The target was methylated-DNA--[protein]-cysteine S-methyltransferase from a Clostridia bacterium: MYYSIWHTEFGWMGALGDEQGLAYIVLPKSAEAEVFEILKRHATTDRLEEKPSLFADLIREINCYFQGAAFDFTRFKLQWQLVTPYRQKVLRKAMEIPYGETRTYKWLAEAVGNPKGSRSVGQAMANNPWPIVVPCHRVIGTGGKLTGFGGGLALKERLLALEAGQSK

The starting binder was a nanobody, numbered here sequentially rather than by an antibody scheme: QVQLQESGGGLVQPGGSLRLSCAASGSTFGLIVMGWYRQVPGKERELVATIYSDDSAIFADSARGRFTISRGNAKNTVYLQMNNLKPEDTAVYYCWSLKVGRRLEITWGQGTQVTVSS

Folding the sequences together gives this model.
Amino acid sequence: MYYSIWHTEFGWMGALGDEQGLAYIVLPKSAEAEVFEILKRHATTDRLEEKPSLFADLIREINCYFQGAAFDFTRFKLQWQLVTPYRQKVLRKAMEIPYGETRTYKWLAEAVGNPKGSRSVGQAMANNPWPIVVPCHRVIGTGGKLTGFGGGLALKERLLALEAGQSK
Amino acid sequence: QVQLQESGGGLVQPGGSLRLSCAASGSTFGLIVMGWYRQVPGKERELVATIYSDDSAIFADSARGRFTISRGNAKNTVYLQMNNLKPEDTAVYYCWSLKVGRRLEITWGQGTQVTVSS
């Protein structure tokens, strides 16, 4: 399994994957070593090889995104078999939320045919293996309340501010 | 809908301090992030500080260690405490806010002048 770690203006990020697609994305951390430990925990093998060339397009587009570029990231291949069929359904629906827009957990639960399942949808968002690429930060509570983000609420709000036009 | 009112700007000597205030009013439901930018004439606005809903904050490198940001009791007021002011801190300071709803909405205040000069 391959990985890369790179620096962004939001901090150190990492990605895990192979020719089958992305397996995991690490949200920005203050230390490179912290990113590597998270990648090791999510690796499905004990053989990790650094291969930046495999992730070159992802790295470029994420860095551009942090500069304020609007991307939908749908071109990246994801290892969907790594999540449950229910979570696949929820995450694929979340990918439909446009840049600069948000939807509620209730909307997402209804959209996947589970209208009483806002809490289970929240868990799918909190455990999203591919943050940013699958835009779980665009899913919010009723009245704009933010919950259920694996990178913490401050980062979620920072990503939303970026998409509202606060790129610098 | 949301209105932001800055106050607390003025003239101060190098090494001095100022406290800026920003009060949000109007339709403040969903207003969660507030902060400060500044602008020197002829330059783009630049970040000074942002405070998030959990009261964590980020600062521009130029402000780190000298400025602090906090919220008032009602969470609709934000303060920027500026210490050890330098001539390069001279700018118009703008409060801003993010209101989170189906669409994301940024609101800017009118600005307050800060002048650091002997």

The site comprised a helical stretch of the target, L153 to A164, and neighbouring loops carrying G100, T102, I140, G143, L146 and Q166. The nanobody's CDR1 and CDR2 converged on target E157, while CDR3 lay across L160, A161 and A164 and reached the loop around T102. All structures and binding effects described here were computed, not measured.

The first variant carried L98F in CDR3, and the predicted verdict was an impaired binder. The leucine had rested against target L160 and A161, whereas the phenylalanine variant could not be placed reliably. A rigid ring was probably too bulky for this patch of helix. The starting design remained the parent sequence, the design against which each variant was compared.

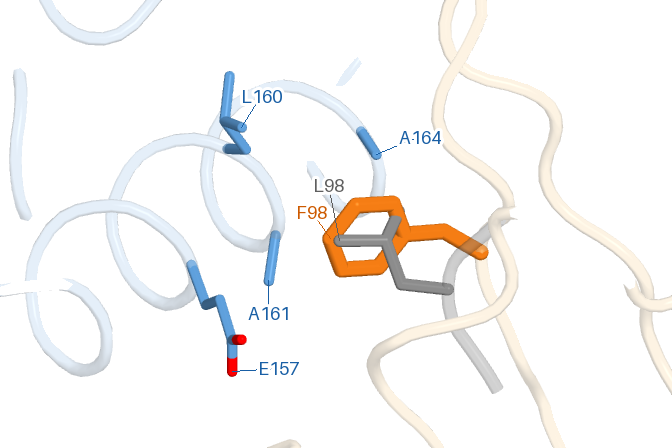
L98F near target E157, L160, A161 and A164, with the old side chain gray, the new one orange and target residues blue. The close-ups each come from a single predicted structure, whose polar contacts are dashed; the description keeps to bonds found in a majority of the models.

With R103G, also in CDR3, predicted engagement of the target waned. The binder's arginine had formed a salt bridge with target E101, and without it no dependable pose emerged. Glycine removes the charge and loosens the backbone, either of which might have unsettled the loop.

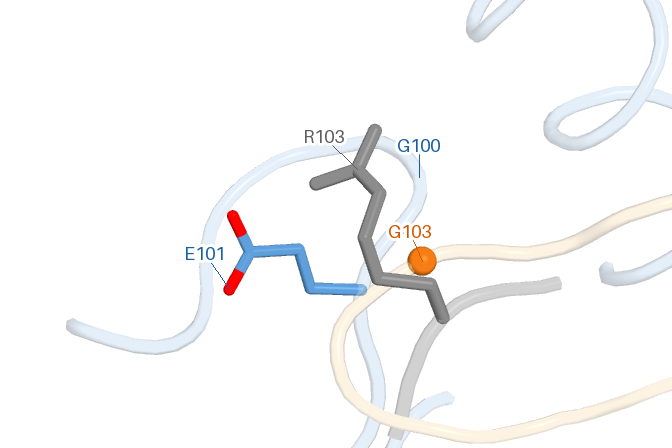
R103G beside target G100 and E101.

The variant combining V33I in CDR1 and I106V in CDR3 was predicted to outperform the parent sequence. Position 33, slightly larger, still touched target E157, and position 106, slightly smaller, still touched A164 and Q166. Elsewhere, binder Y37 stopped packing against target Q166, and binder L104 against T102. These contacts did not explain the gain, and neither mutation could be credited alone. Both were carried forward.

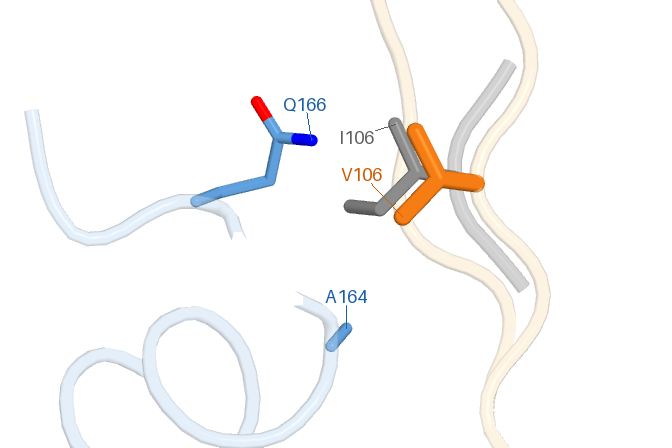
I106V beside target A164 and Q166.

For Y52N in CDR2 with L98I, the modelled verdict was a severely impaired binder. Y52 had covered target A154, E157 and R158, and L98 had covered L160 and A161, but this variant had no trustworthy pose. Asparagine lacks the ring's broad surface and isoleucine branches closer to the backbone than leucine, so either could have spoiled the fit along the helix.

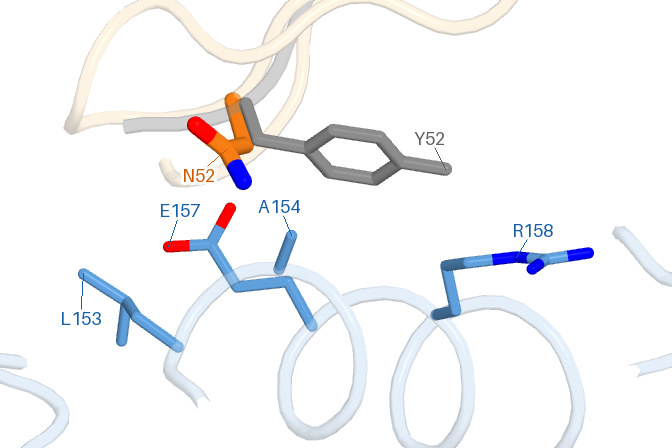
Y52N, laid onto the earlier design's pose, with target L153, A154, E157 and R158.

Predicted engagement fell sharply with S56V in CDR2 and R102N in CDR3. S56 had only grazed target A154. Binder R102 had made a backbone-to-backbone hydrogen bond with target T102, while sitting near the like charge of target R103. Removing that repulsion might have been expected to help, yet the variant found no convincing placement, and the cause remained unclear.

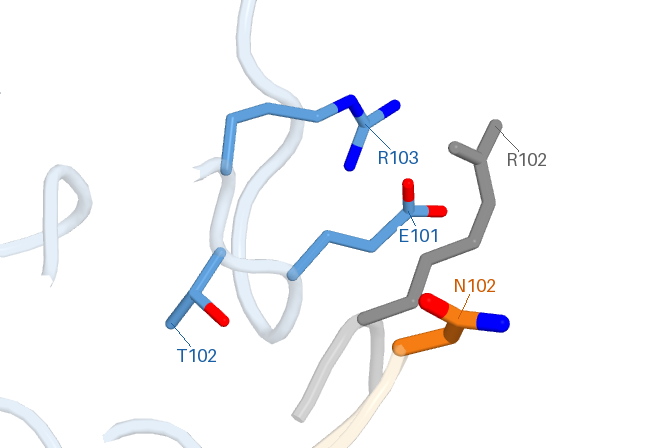
R102N, laid onto the earlier design's pose, with target E101, T102 and R103.

Assessed alone, Y52F outperformed the parent sequence in the prediction. Phenylalanine kept the tyrosine's contacts with target A154, E157 and R158. The ring apparently did the useful work, lying against alanine and the carbon stems of the charged residues, while the hydroxyl may have cost desolvation without finding a partner. F52 joined the parent sequence.

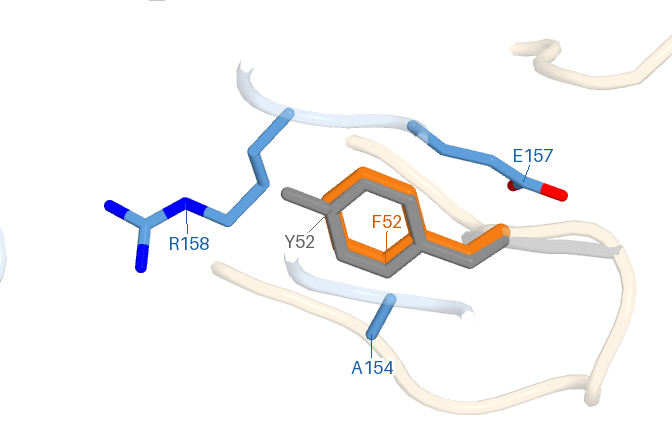
Y52F beside target A154, E157 and R158.

The CDR3 pair W96T and G101S gave an impaired binder by computation. Threonine replaced tryptophan's packing against target Q166 with a hydrogen bond, and serine kept the backbone hydrogen bond to target T102. Binder Y37 regained its packing with Q166, while F52 lost A154. A small polar contact may have been poor compensation for a large ring, though the serine could also have strained the loop.

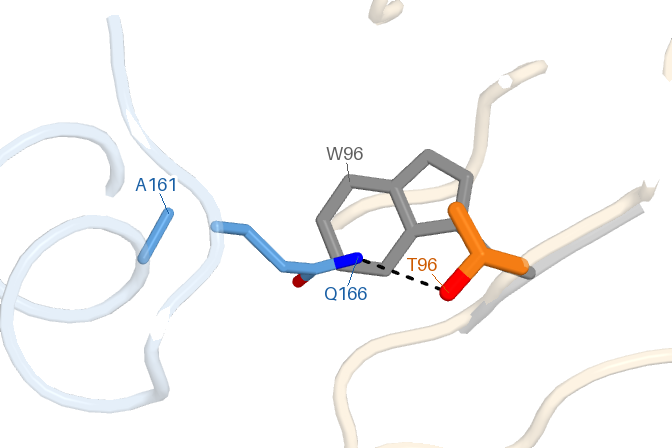
W96T beside target A161 and Q166.

Modelled engagement dropped steeply with D54Y in CDR2 and R102Y. Binder D54 had brushed target L153 and A154, and its replacement settled against L153. Y102 kept the backbone bond to target T102 and the packing against target R103, exchanging charge repulsion for a hydrogen bond. Binder F52 lost A154. The new contacts looked favorable and did not account for so large a decline.

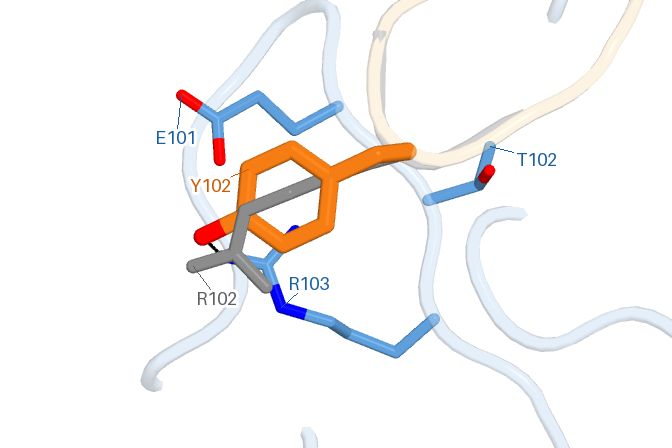
R102Y beside target E101, T102 and R103.

The CDR1 variant with F29N and I33N was predicted to underperform the parent sequence. F29 had lain against target T142 and G143, and I33 against E157. The asparagines barely reached the target, N29 at G143 and N33 at E157 and A161. Lost nonpolar packing at one or both positions was the likely cost.

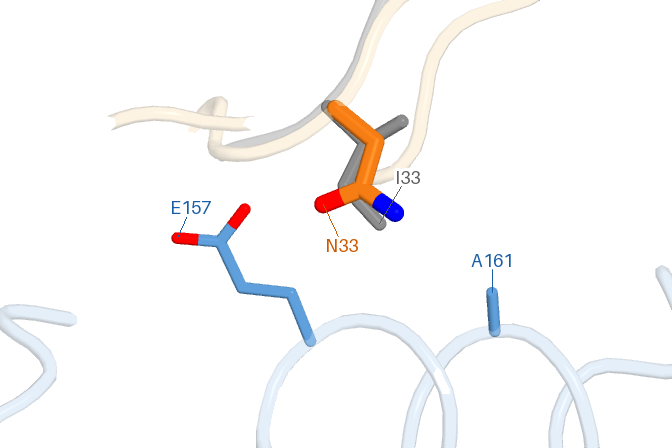
I33N beside target E157 and A161.

For G30L in CDR1 with V100I in CDR3, the computed verdict was a roughly equivalent binder. G30 had skimmed target G143 and G144, and leucine made no lasting contact. Binder V100 had touched target I140 and G144, whereas isoleucine touched I140, L146 and L160. Binder Y37 gained packing with Q166 and F52 lost A154. This hydrophobic patch seemed to accept either branched side chain, and the parent sequence stayed as it was.

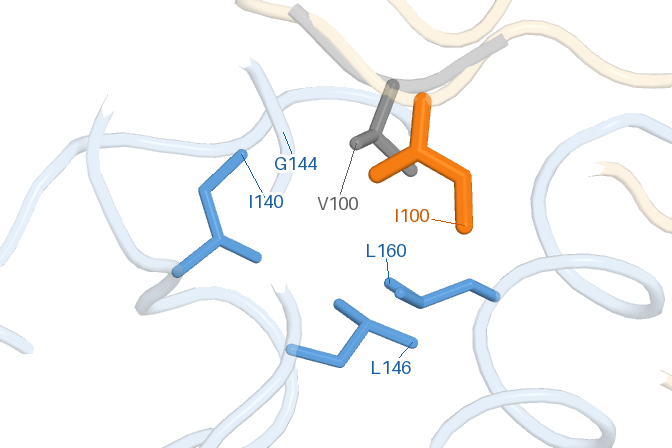
V100I among target I140, G144, L146 and L160.

Predicted engagement persisted essentially unchanged with F29D and R102Y. Aspartate gave up the ring's packing against target T142 and G143, only grazing the latter, while Y102 again bonded to target T102 and R103. Neither mutation was kept, but the comparison was informative. Unless the two offset each other, both were tolerated, pointing to D54Y and I33N as the likelier causes of the earlier declines.

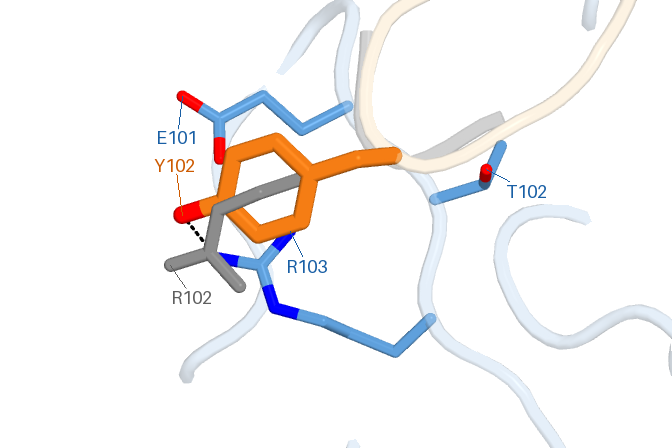
R102Y, in the variant also carrying F29D, beside target E101, T102 and R103.

With I32V in CDR1 and I58L in CDR2, the modelled binder outperformed the parent sequence. I32 had by then touched only target E157, and valine also reached L146, restoring a contact seen in the starting design. Position 58 went from glancing contact with target R158 to packing against it. Subtle reshaping plausibly improved the fit at either position, and both mutations entered the parent sequence.

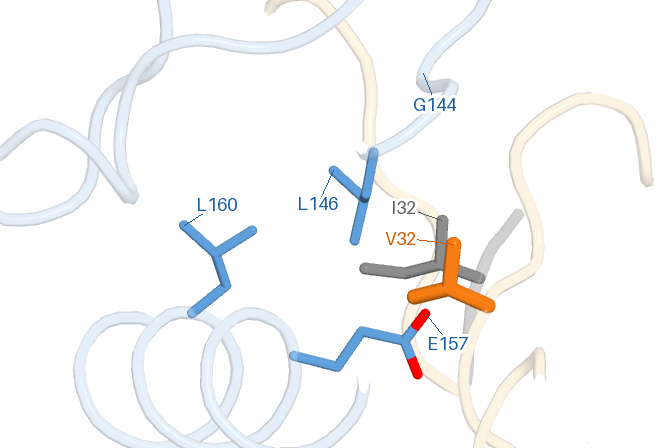
I32V among target G144, L146, E157 and L160.

The CDR2 pair S53H and L58R produced a badly impaired binder in the prediction. S53 had hydrogen-bonded to target E157 through both backbone and side chain, and L58 had leaned on R158. The variant could not be positioned with confidence. Histidine may have crowded out the serine's close bonding, and arginine would have brought a positive charge up to target R158.

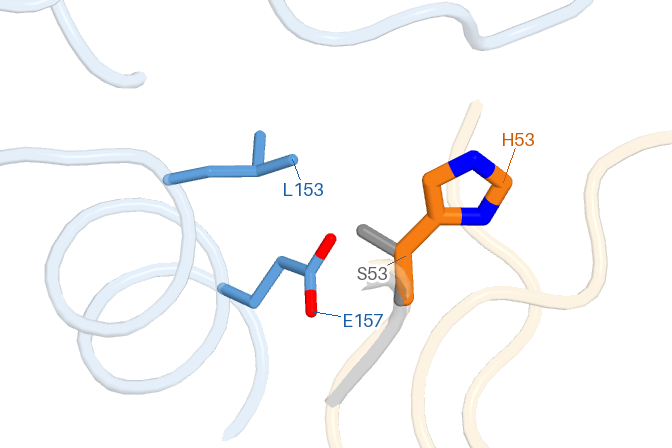
S53H, laid onto the earlier design's pose, with target L153 and E157.

Computed engagement waned greatly with F52G and V106Y. F52 had spanned target A154, E157 and R158, and V106 had touched Q166, but no reliable complex was obtained after the change. Glycine stripped away the ring, while tyrosine added bulk where smaller side chains had fitted. Either might have been enough.

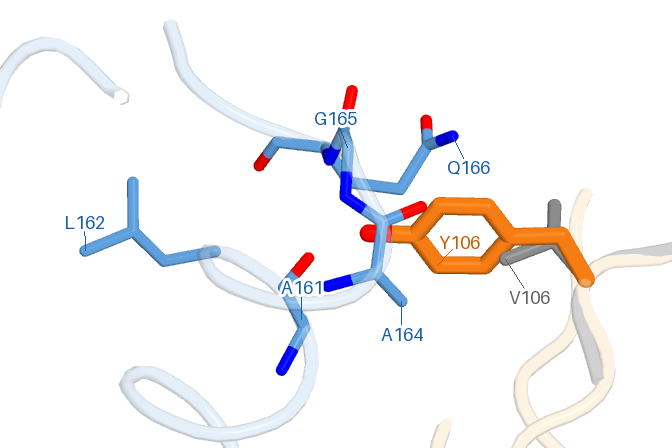
V106Y, laid onto the earlier design's pose, with target A161, L162, A164, G165 and Q166.

The variant with S56A and G101R was predicted to underperform the parent sequence. Alanine lost the serine's faint contact with target A154, and arginine kept the backbone bond to target T102 without adding a partner. Both variants that replaced binder G101 fared worse, hinting that the loop preferred glycine, although each carried a second mutation.

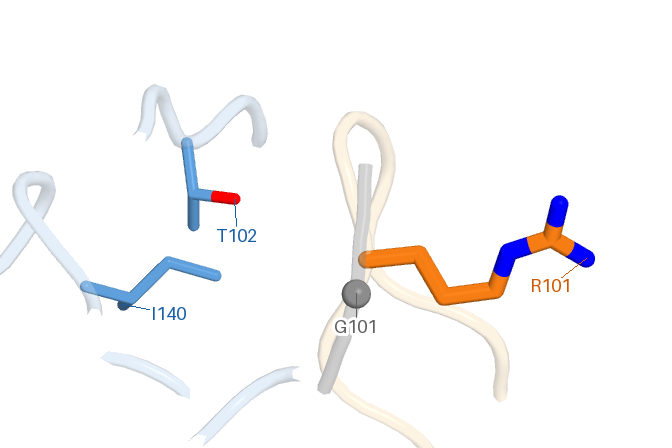
G101R beside target T102 and I140.

The best design overall carried I32V, V33I, Y52F, I58L and I106V. It was predicted to bind far better than the starting nanobody, with moderate confidence in the modelled interface. Its sequence was: QVQLQESGGGLVQPGGSLRLSCAASGSTFGLVIMGWYRQVPGKERELVATIFSDDSALFADSARGRFTISRGNAKNTVYLQMNNLKPEDTAVYYCWSLKVGRRLEVTWGQGTQVTVSS

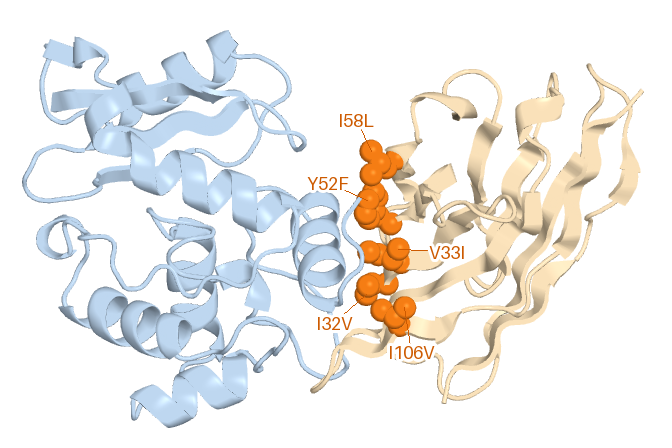
The final complex, with the target pale blue, the binder pale orange and side chains that differ from the start as orange spheres.

For this target, the predictions favored close nonpolar coverage of the helix, held by a few hydrogen bonds. Binder position 52 did best with phenylalanine over target A154, E157 and R158, the only gain traced to a single mutation. Around it, the favored arrangement had V32 and I33 against target E157, a small S53 hydrogen-bonding to that glutamate, and L58 against R158.

In CDR3, the predictions favored leucine at 98 over target L160 and A161, valine or isoleucine at 100 by I140 and L160, and glycine at 101 bonding to T102. Binder W96, V106 and W108 gathered around target Q166. Binder L104 touched target G100, T102, L160, E163 and A164, but was never varied. Arginine at binder 103 was preferred to glycine, although its salt bridge was not among the final contacts. Binder positions 29, 30 and 102 appeared more forgiving.

The clearest changes to avoid were phenylalanine at 98 and glycine at 103. Paired mutations also cautioned, less certainly, against losing the ring at 52 or 96, placing a polar residue at 33, adding bulk at 53, 54 or 106, and setting a positive charge at 58. Every predicted improvement came from conservative mutations that fine-tuned side chains already at the interface.